Interviewer: The target is a phage transcriptional activator of the RinA family.

Target sequence: MTREELKQIYYINDEIKMWQRELERMQCQSLVKGQVLTGMPFNTGISDSTGNTAIEMETVREIIKGKLAEIQLQRGKIMHYINSVPDSQMRQIMYFRNVSCMSWNQIAMELGGYNTADCIRKTYDRYFKKDMVKT

Starting minibinder: NNADSDEEFNAAFNGVIDIFDEGMDKALHYAKKAKHAHSKHERHALRRKALRLAIVLLELASEFLDALQKGEDPAVARRRFERKARRAMQ

Predicted complex (target, then binder):
């Protein structure tokens, strides 16, 4: 499993936020449509807008359901990979970083002792650099 | 044990997906009803109701994922999602 594949959970929530903003944009377009459409005749034609709303919502419904299911699946794949890593501390770092999405400072606080964010980050980067070369 | 944690996580996700689907079904019902409304006022009101519910459901889904990323118990996050979603569907 690649380092890029481990990052997928970070991006999927951002995609949900993107779709939320898209629906908010549609709501604003509905409020302003008769006043702001450049190069189009101003009219109160609502049937096309109403038809587009139902289609867009059906699209958003299926996309978001799919994204939620994808996060669930990707977490399972990531957990399976982490459990195959022989070093216990590396498994903990990977879990905190790639599953719990913690910052390096948060991971250092969680691990305690003399662990620093920079030390943990370097250990993580070194592991993936060596592992990627060998595979 | 990570196996118990995974089961709780999956149960929370399955619950959130089911409730999200139910809420979006209701939003779609409003949007489809607007297509057959007899007045512009009724059409706009139904369309607004559909969009507002959908936007709230997406906001709640994002909040659920953010809570999990911050380490909240999946069962707690799922219950909060359900409560807020069902209130929005009223």
């Amino acid at each position: 499993m690649t380092r890029e594949e481990l990052k997928q959970i970070y991006y999927i929530n951002d995609e949900i936020k993107m779709w939320q903003r898209e629906l908010e944009r549609m709501q604003c377009q509905s409020l302003v449509k008769g006043q702001v459409l450049t190069g189009m005749p101003f009219n109160t034609g609502i049937s096309d807008s109403t038809g587009n709303t139902a289609i867009e919502m059906e699209t958003v419904r299926e996309i978001i359901k799919g994204k939620l299911a994808e996060i669930q699946l990707q977490r399972g794949k990531i957990m399976h990979y982490i459990n195959s890593v022989p070093d216990s501390q590396m498994r903990q770092i990977m879990y905190f970083r790639n599953v719990s999405c913690m910052s390096w400072n948060q991971i250092a606080m969680e691990l305690g002792g003399y662990n620093t964010a920079d030390c943990i980050r370097k250990t993580y980067d070194r592991y993936f650099k060596k592992d990627m070369v060998k595979t | 044990n990570n196996a118990d944690s995974d089961e709780e996580f999956n149960a929370a996700f399955n619950g959130v997906i089911d409730i999200f689907d139910e809420g979006m079904d209701k939003a779609l019902h409003y949007a489809k009803k607007a297509k057959h409304a007899h007045s512009k006022h009724e059409r706009h009101a139904l369309r607004r109701k559909a969009l507002r519910l959908a936007i709230v459901l997406l906001e709640l889904a994002s909040e659920f994922l953010d809570a999990l990323q911050k380490g909240e118990d999946p069962a707690v996050a799922r219950r909060r999602f359900e409560r807020k979603a069902r209130r929005a569907m009223q």

Designer: All structures and binding outcomes here are computed by a model, not measured.

Interviewer: The first design makes the change S5E in the binder's first helix, where Ser5 only grazes target Arg75. What happens?

Designer: Predicted binding stays about the same, so the starting sequence remains the baseline. Glu5 forms a hydrogen bond with target Tyr95, while binder Ile17 loses contact with target Ala69. A bond so near the end of the chain may be too exposed to water to add much.

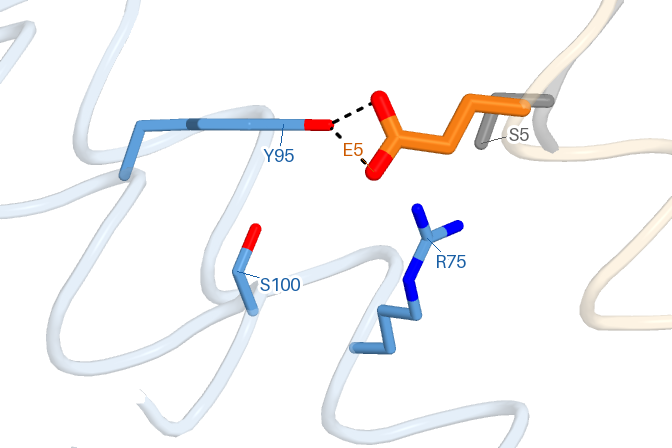
S5E with target Arg75, Tyr95 and Ser100, showing the old side chain in gray, the new one in orange and target residues in blue. Only one of the repeated predictions is pictured each time, with dashes for its possible hydrogen bonds; some don't hold up in repeat predictions, and the text doesn't count them.

Interviewer: What about R48E, in the second helix? Binder Arg48 has no consistent partner on the target.

Designer: By the model, this design is neither more nor less likely to bind, and Arg48 stays. Glu48 lies against target Gln27 and hydrogen-bonds to it. That bond probably just replaces ones both side chains could make with water.

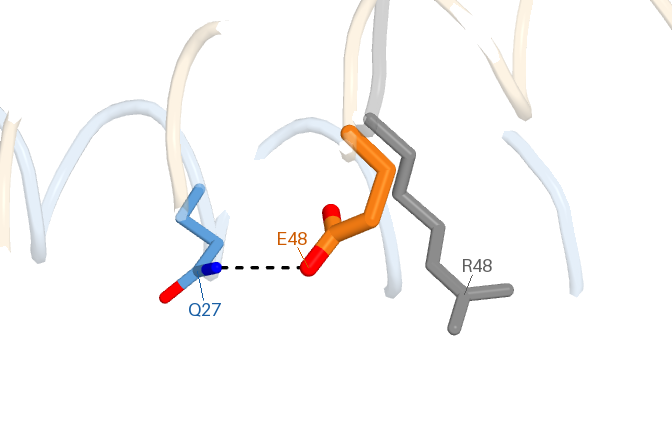
R48E beside target Gln27.

Interviewer: Binder Lys35 rests against target Thr50 and Gly51. How does K35R fare?

Designer: The complex is predicted to be about as stable as before, so the baseline holds. Arg35 meets the same residues, which suggests that one long, positively charged side chain serves as well as the other.

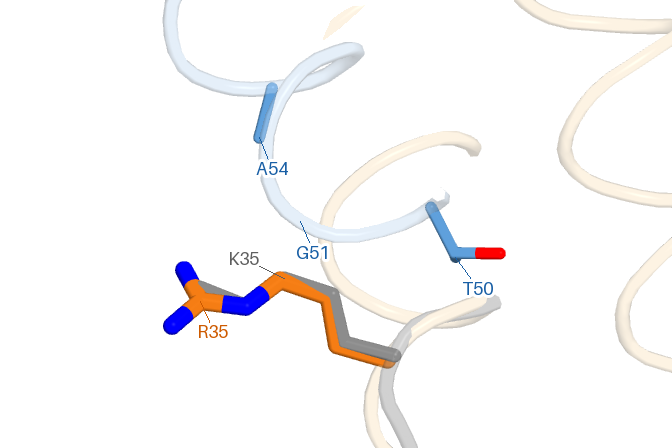
K35R with target Thr50, Gly51 and Ala54.

Interviewer: And S62N? Ser62, on the binder's second helix, touches target Lys17.

Designer: This change is predicted to strengthen binding, and the design becomes the baseline. Asn62 keeps the Lys17 contact, reaches target Ile16 and hydrogen-bonds to target Gln20. The likely explanation is that its longer side chain places an amide where it can pair with the glutamine's. Elsewhere, binder Arg43 and Leu51 lose touch with target Thr50 and Thr53, respectively, and binder Asp21 no longer sits close to the like charge of target Glu62.

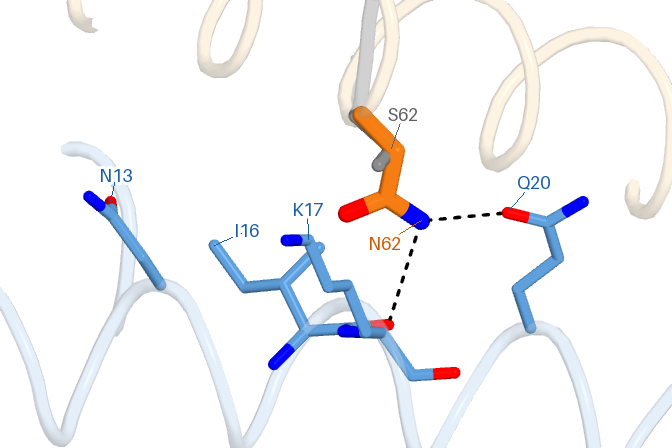
S62N among target Asn13, Ile16, Lys17 and Gln20.

Interviewer: With Asn62 in place, what does A34S do? Binder Ala34 makes no lasting contact with the target.

Designer: It leaves predicted binding essentially unchanged and is not kept. Ser34 just brushes target Thr50, and target Lys65 trades its contact with binder Phe20 for one with binder Ile17. The added hydroxyl seems too peripheral to matter.

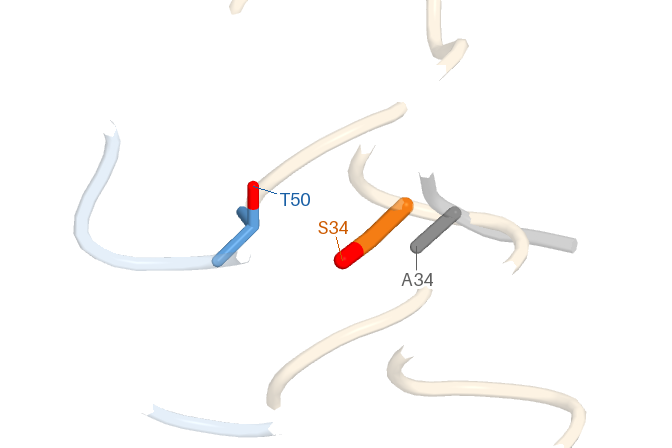
A34S near target Thr50.

Interviewer: Phe9, on the binder's first helix, leans against target Arg75. What comes of F9V?

Designer: It is predicted to stabilize the complex, so Val9 joins Asn62 in the baseline. Valine still touches Arg75. Binder Asn10 gains a hydrogen bond to target Gln72, and binder Gln69 settles against target Ser100 with a backbone hydrogen bond. Some contacts go: the salt bridge from binder Asp6 to Arg75, binder Phe13's contact with target Leu68, and binder Asn62's with target Lys17. Removing the bulky ring may let this end of the binder seat more comfortably.

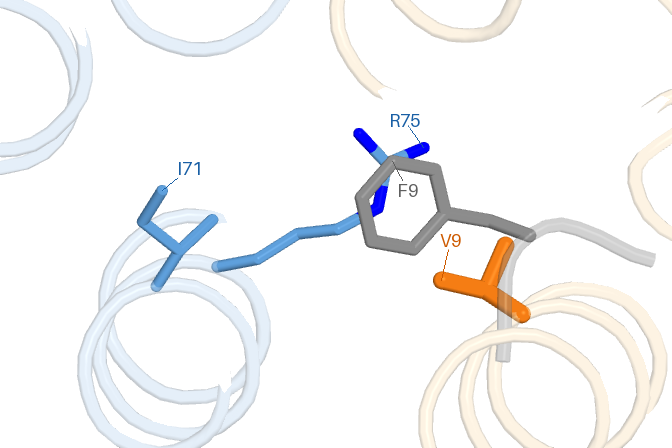
F9V with target Ile71 and Arg75.

Interviewer: A34S comes up again on this baseline, where binder Ala34 still lacks a regular partner. What is the result?

Designer: The design is about as likely to bind as the baseline, by the model, so Ala34 remains. Ser34 finds no steady partner either, which is presumably why the swap makes so little difference.

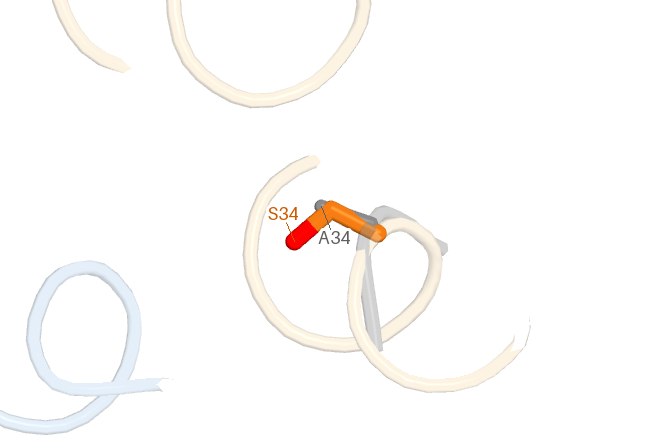
A34S, with no target residue near enough to be drawn.

Interviewer: Binder Phe13 sits against target Ile71 and Gln72. What does F13S do?

Designer: It is predicted to weaken binding greatly, and the baseline keeps Phe13. Ser13 hydrogen-bonds to the backbone of target Leu68 but gives up the ring's contacts, and the bond between binder Asn10 and Gln72 disappears. Binder Asp6 regains its salt bridge to target Arg75 without rescuing the design. The ring probably buries a nonpolar patch that a small polar side chain cannot cover.

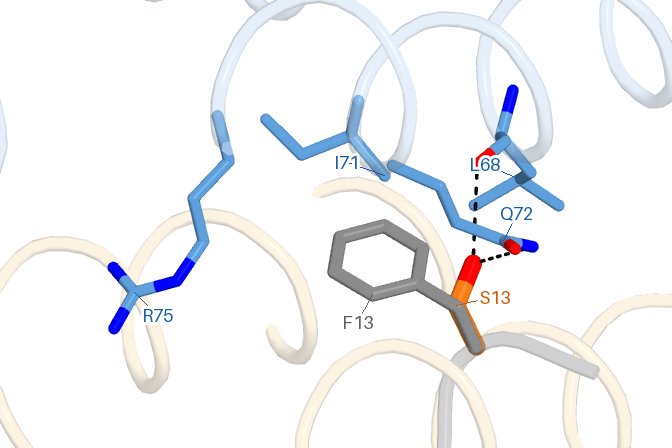
F13S among target Leu68, Ile71, Gln72 and Arg75.

Interviewer: On the binder's second helix, Leu58 nestles among target Trp19, Gln20, Leu23 and Ile64. What about L58D?

Designer: That design is less likely to bind, by the model, so it is set aside. Asp58 still reaches Leu23 and Ile64 but loses Trp19 and Gln20. Placing a charge in this largely hydrophobic pocket likely strips water from it without supplying a partner. New contacts elsewhere, such as binder Ala61 against target Leu68, do not make up the difference.

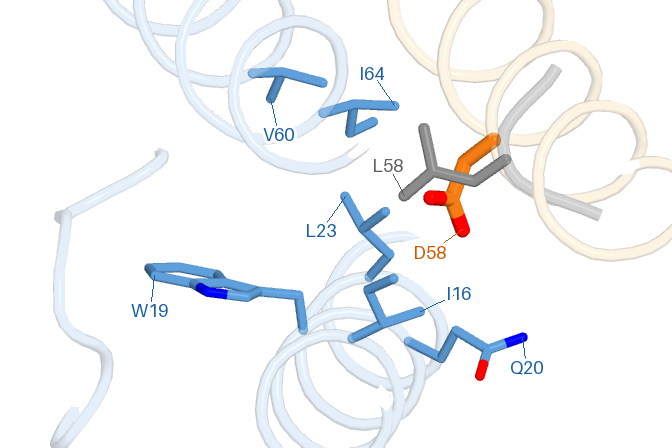
L58D with target Ile16, Trp19, Gln20, Leu23, Val60 and Ile64.

Interviewer: How does R52M go? Binder Arg52 only skims target Gln27.

Designer: Predicted stability hardly moves, and Arg52 is retained. Met52 has the same glancing contact, while binder Phe20 picks up target Arg61 and binder Lys35 lets go of target Gly51. Position 52 appears too far toward the rim for its charge to count.

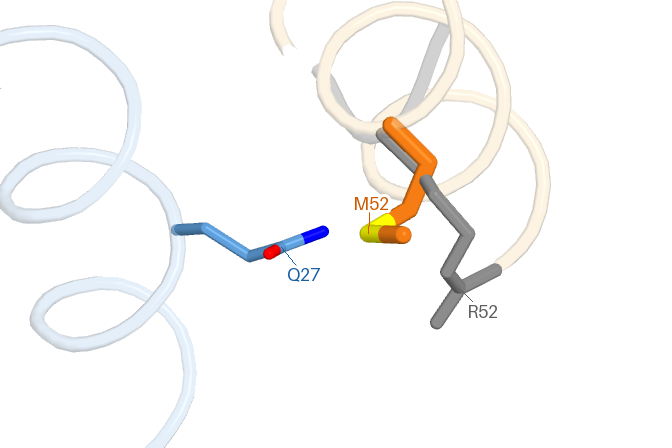
R52M beside target Gln27.

Interviewer: Binder Asn10 hydrogen-bonds to target Gln72. What follows from N10T?

Designer: The model expects much the same binding, so the baseline stands. Thr10 makes only faint contact with Gln72, and binder Asn14 loses its hydrogen bond to that residue too. These bonds therefore seem dispensable, which also cautions against crediting the Asn10 bond for the predicted gain from F9V.

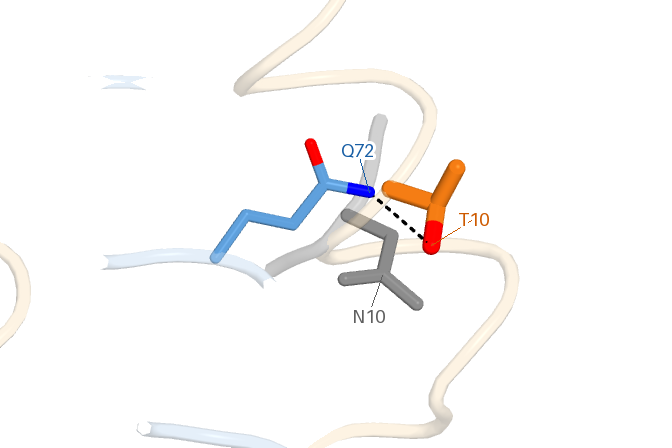
N10T next to target Gln72.

Interviewer: Binder Asp21 forms salt bridges with target Arg61 and Lys65. What happens with D21S?

Designer: The change is predicted neither to stabilize nor to destabilize the complex appreciably, and Asp21 stays. Ser21 still touches Lys65, but the salt bridges are gone. Surface charge pairs often contribute little because water already solvates the separated charges well, and that may apply here.

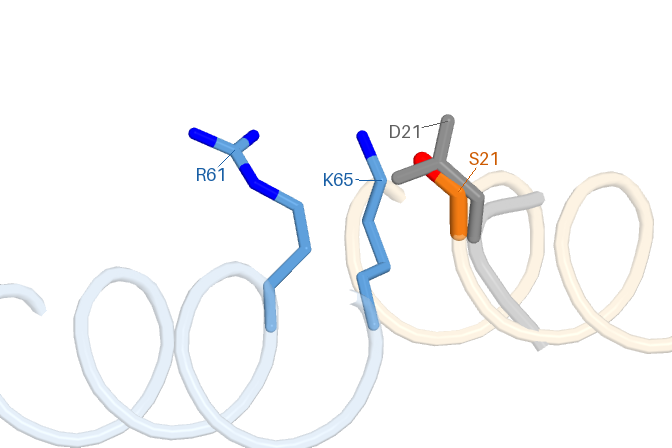
D21S with target Arg61 and Lys65.

Interviewer: And L28I, where binder Leu28 contacts target Ala54?

Designer: Modelled binding is level with the baseline, so the change is not carried forward. Ile28 lies against target Met57, Glu58 and Arg61 instead, and binder Lys32 gains a salt bridge to Glu58. Meanwhile, binder Met24 loses target Val60, and the binder's own Ala54 loses Met57. The gains and losses plausibly cancel.

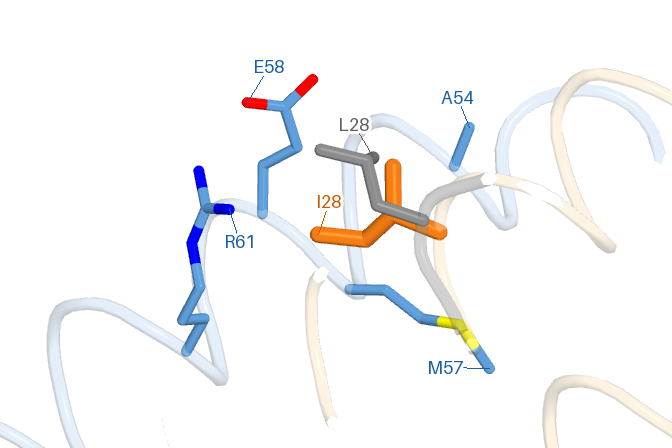
L28I among target Ala54, Met57, Glu58 and Arg61.

Interviewer: Binder Glu59 touches target Gln20 and sits near the like charge of target Glu24. What does E59Q bring?

Designer: No real shift in predicted binding, so Glu59 remains. Gln59 removes the pairing of negative charges but keeps only a light contact with Gln20. Either the repulsion is mild, or relieving it is offset by the looser fit.

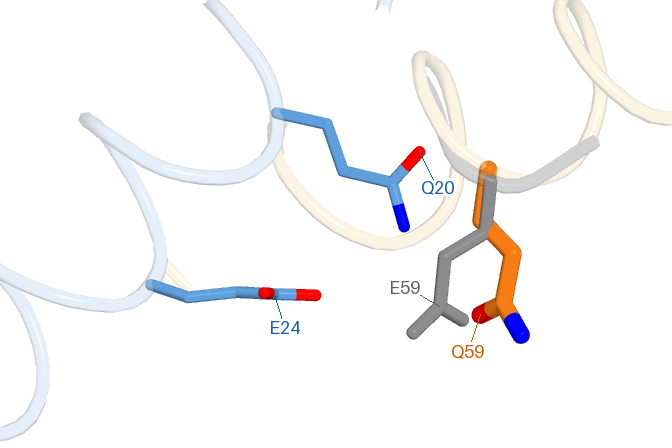
E59Q with target Gln20 and Glu24.

Interviewer: Binder Ala50 rests on target Met57. How does A50G turn out?

Designer: The complex is expected to be about equally stable, and the baseline is unchanged. Gly50 scarcely reaches Met57, and binder Ala54 loses it, but binder Ala31 and Leu51 now touch it. Those neighbours may compensate for the missing methyl group, even though glycine generally suits a helix less well than alanine.

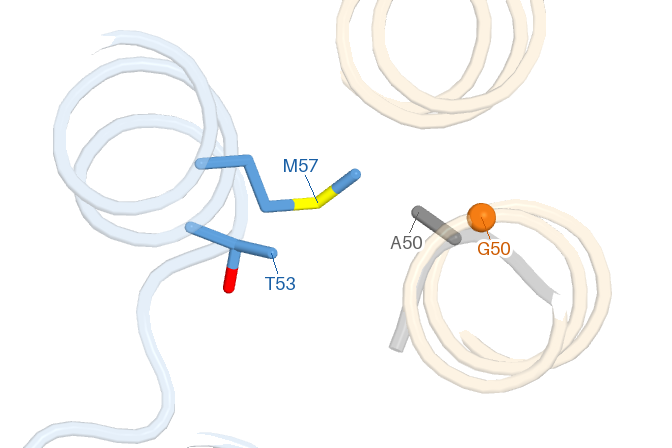
A50G near target Thr53 and Met57.

Interviewer: What about L51V? Binder Leu51 lies across target Met26 and Gln27.

Designer: By the model, binding is about as likely as before, and Leu51 is kept. The shorter Val51 holds on to Gln27 but not Met26, so that part of leucine's reach seems to contribute little.

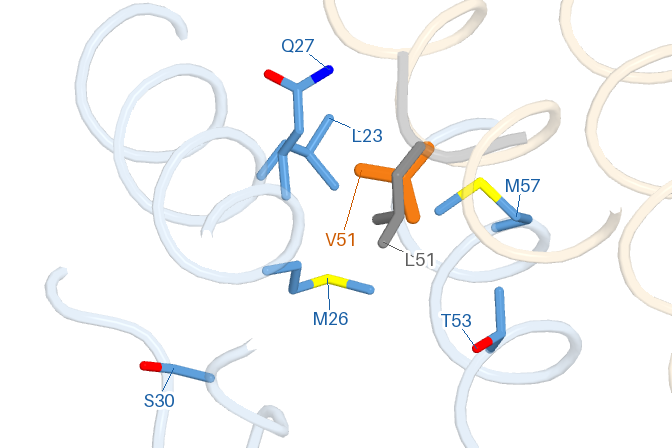
L51V with target Leu23, Met26, Gln27, Ser30, Thr53 and Met57.

Interviewer: Binder Leu58 touches target Trp19, Gln20, Leu23 and Ile64 in the baseline. What does L58F do there?

Designer: It is predicted to destabilize the complex, so leucine stays. Phe58 keeps all those partners and adds target Val60, while binder Met24 loses Val60 and binder Lys35 loses target Gly51. The contacts alone do not explain the result. Taken together with L58D, it suggests a pocket that selects for shape as well as nonpolar character, with the rigid ring perhaps crowding it.

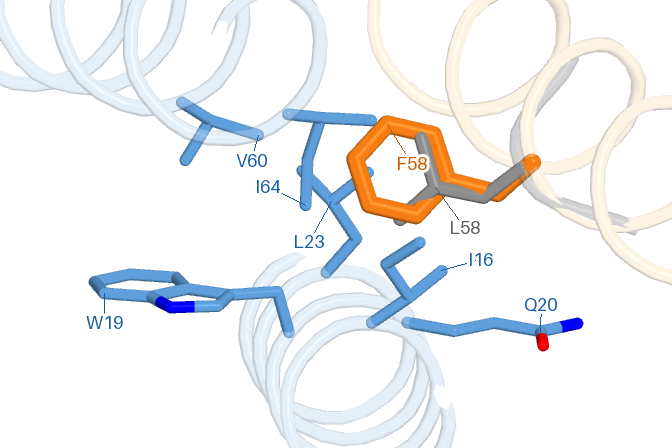
L58F among target Ile16, Trp19, Gln20, Leu23, Val60 and Ile64.

Interviewer: How about E59H, with binder Glu59 still against target Gln20 and close to target Glu24?

Designer: Predicted binding is neither strengthened nor weakened to speak of, and the baseline holds. His59 makes a backbone hydrogen bond with Gln20, and the like-charge pairing is gone. Since neither histidine nor glutamine helps, the negative charge here is probably a minor liability at most.

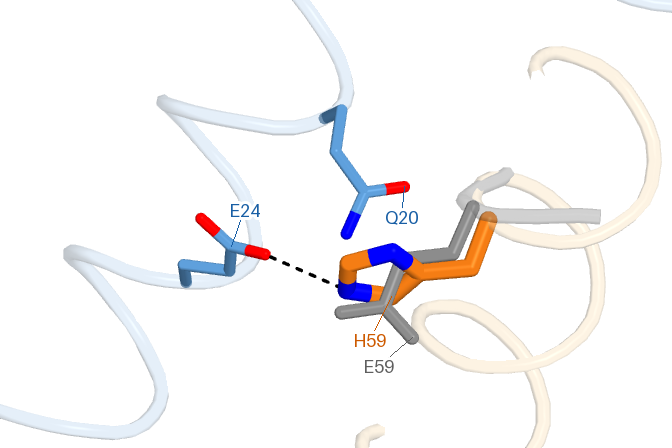
E59H beside target Gln20 and Glu24.

Interviewer: Binder Asn62 hydrogen-bonds to target Gln20. What is the effect of N62A?

Designer: The model predicts weaker binding, so Asn62 is retained. Ala62 loses the hydrogen bond and only just reaches Gln20. Both serine and alanine fall short of asparagine here, which supports the idea that the position needs a polar group with enough length to meet the glutamine.

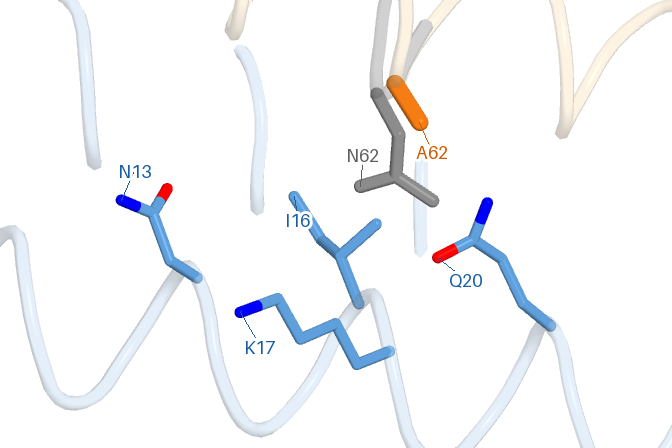
N62A with target Asn13, Ile16, Lys17 and Gln20.

Interviewer: Which design comes out best overall?

Designer: The one carrying S62N and F9V. By the model, it is far more likely to bind than the starting design, and its interface is predicted with confidence.

Final sequence: NNADSDEEVNAAFNGVIDIFDEGMDKALHYAKKAKHAHSKHERHALRRKALRLAIVLLELANEFLDALQKGEDPAVARRRFERKARRAMQ

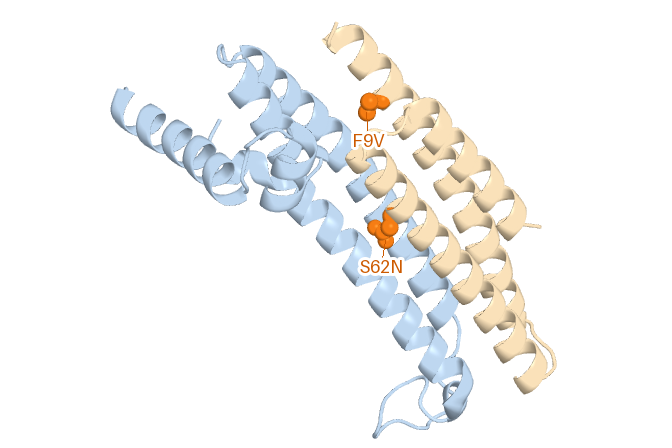
The whole final complex, with the target in pale blue, the binder in pale orange and the changed side chains, Val9 and Asn62, as orange spheres.

Interviewer: So what does this target want from a binder?

Designer: The predictions favor a nonpolar anchor on each of the two contacting helices. On the first, binder Phe13 covers target Ile71 and Gln72. On the second, binder Leu58 fits among target Trp19, Gln20, Leu23 and Ile64, where a medium-sized aliphatic side chain does better than a charged or an aromatic one. Near these anchors, the predictions prefer a compact valine to phenylalanine at binder position 9, against target Arg75, and an asparagine at binder position 62 that can hydrogen-bond to target Gln20.

The things to avoid are a small polar residue such as serine at binder position 13, a negative charge or a bulky ring at 58, and a side chain too short to bond at 62. Binder positions 28, 50 and 51 each tolerate a modest change in size or shape, and adding or removing polar contacts at 5, 10, 21, 48 and 59 makes little difference to predicted binding.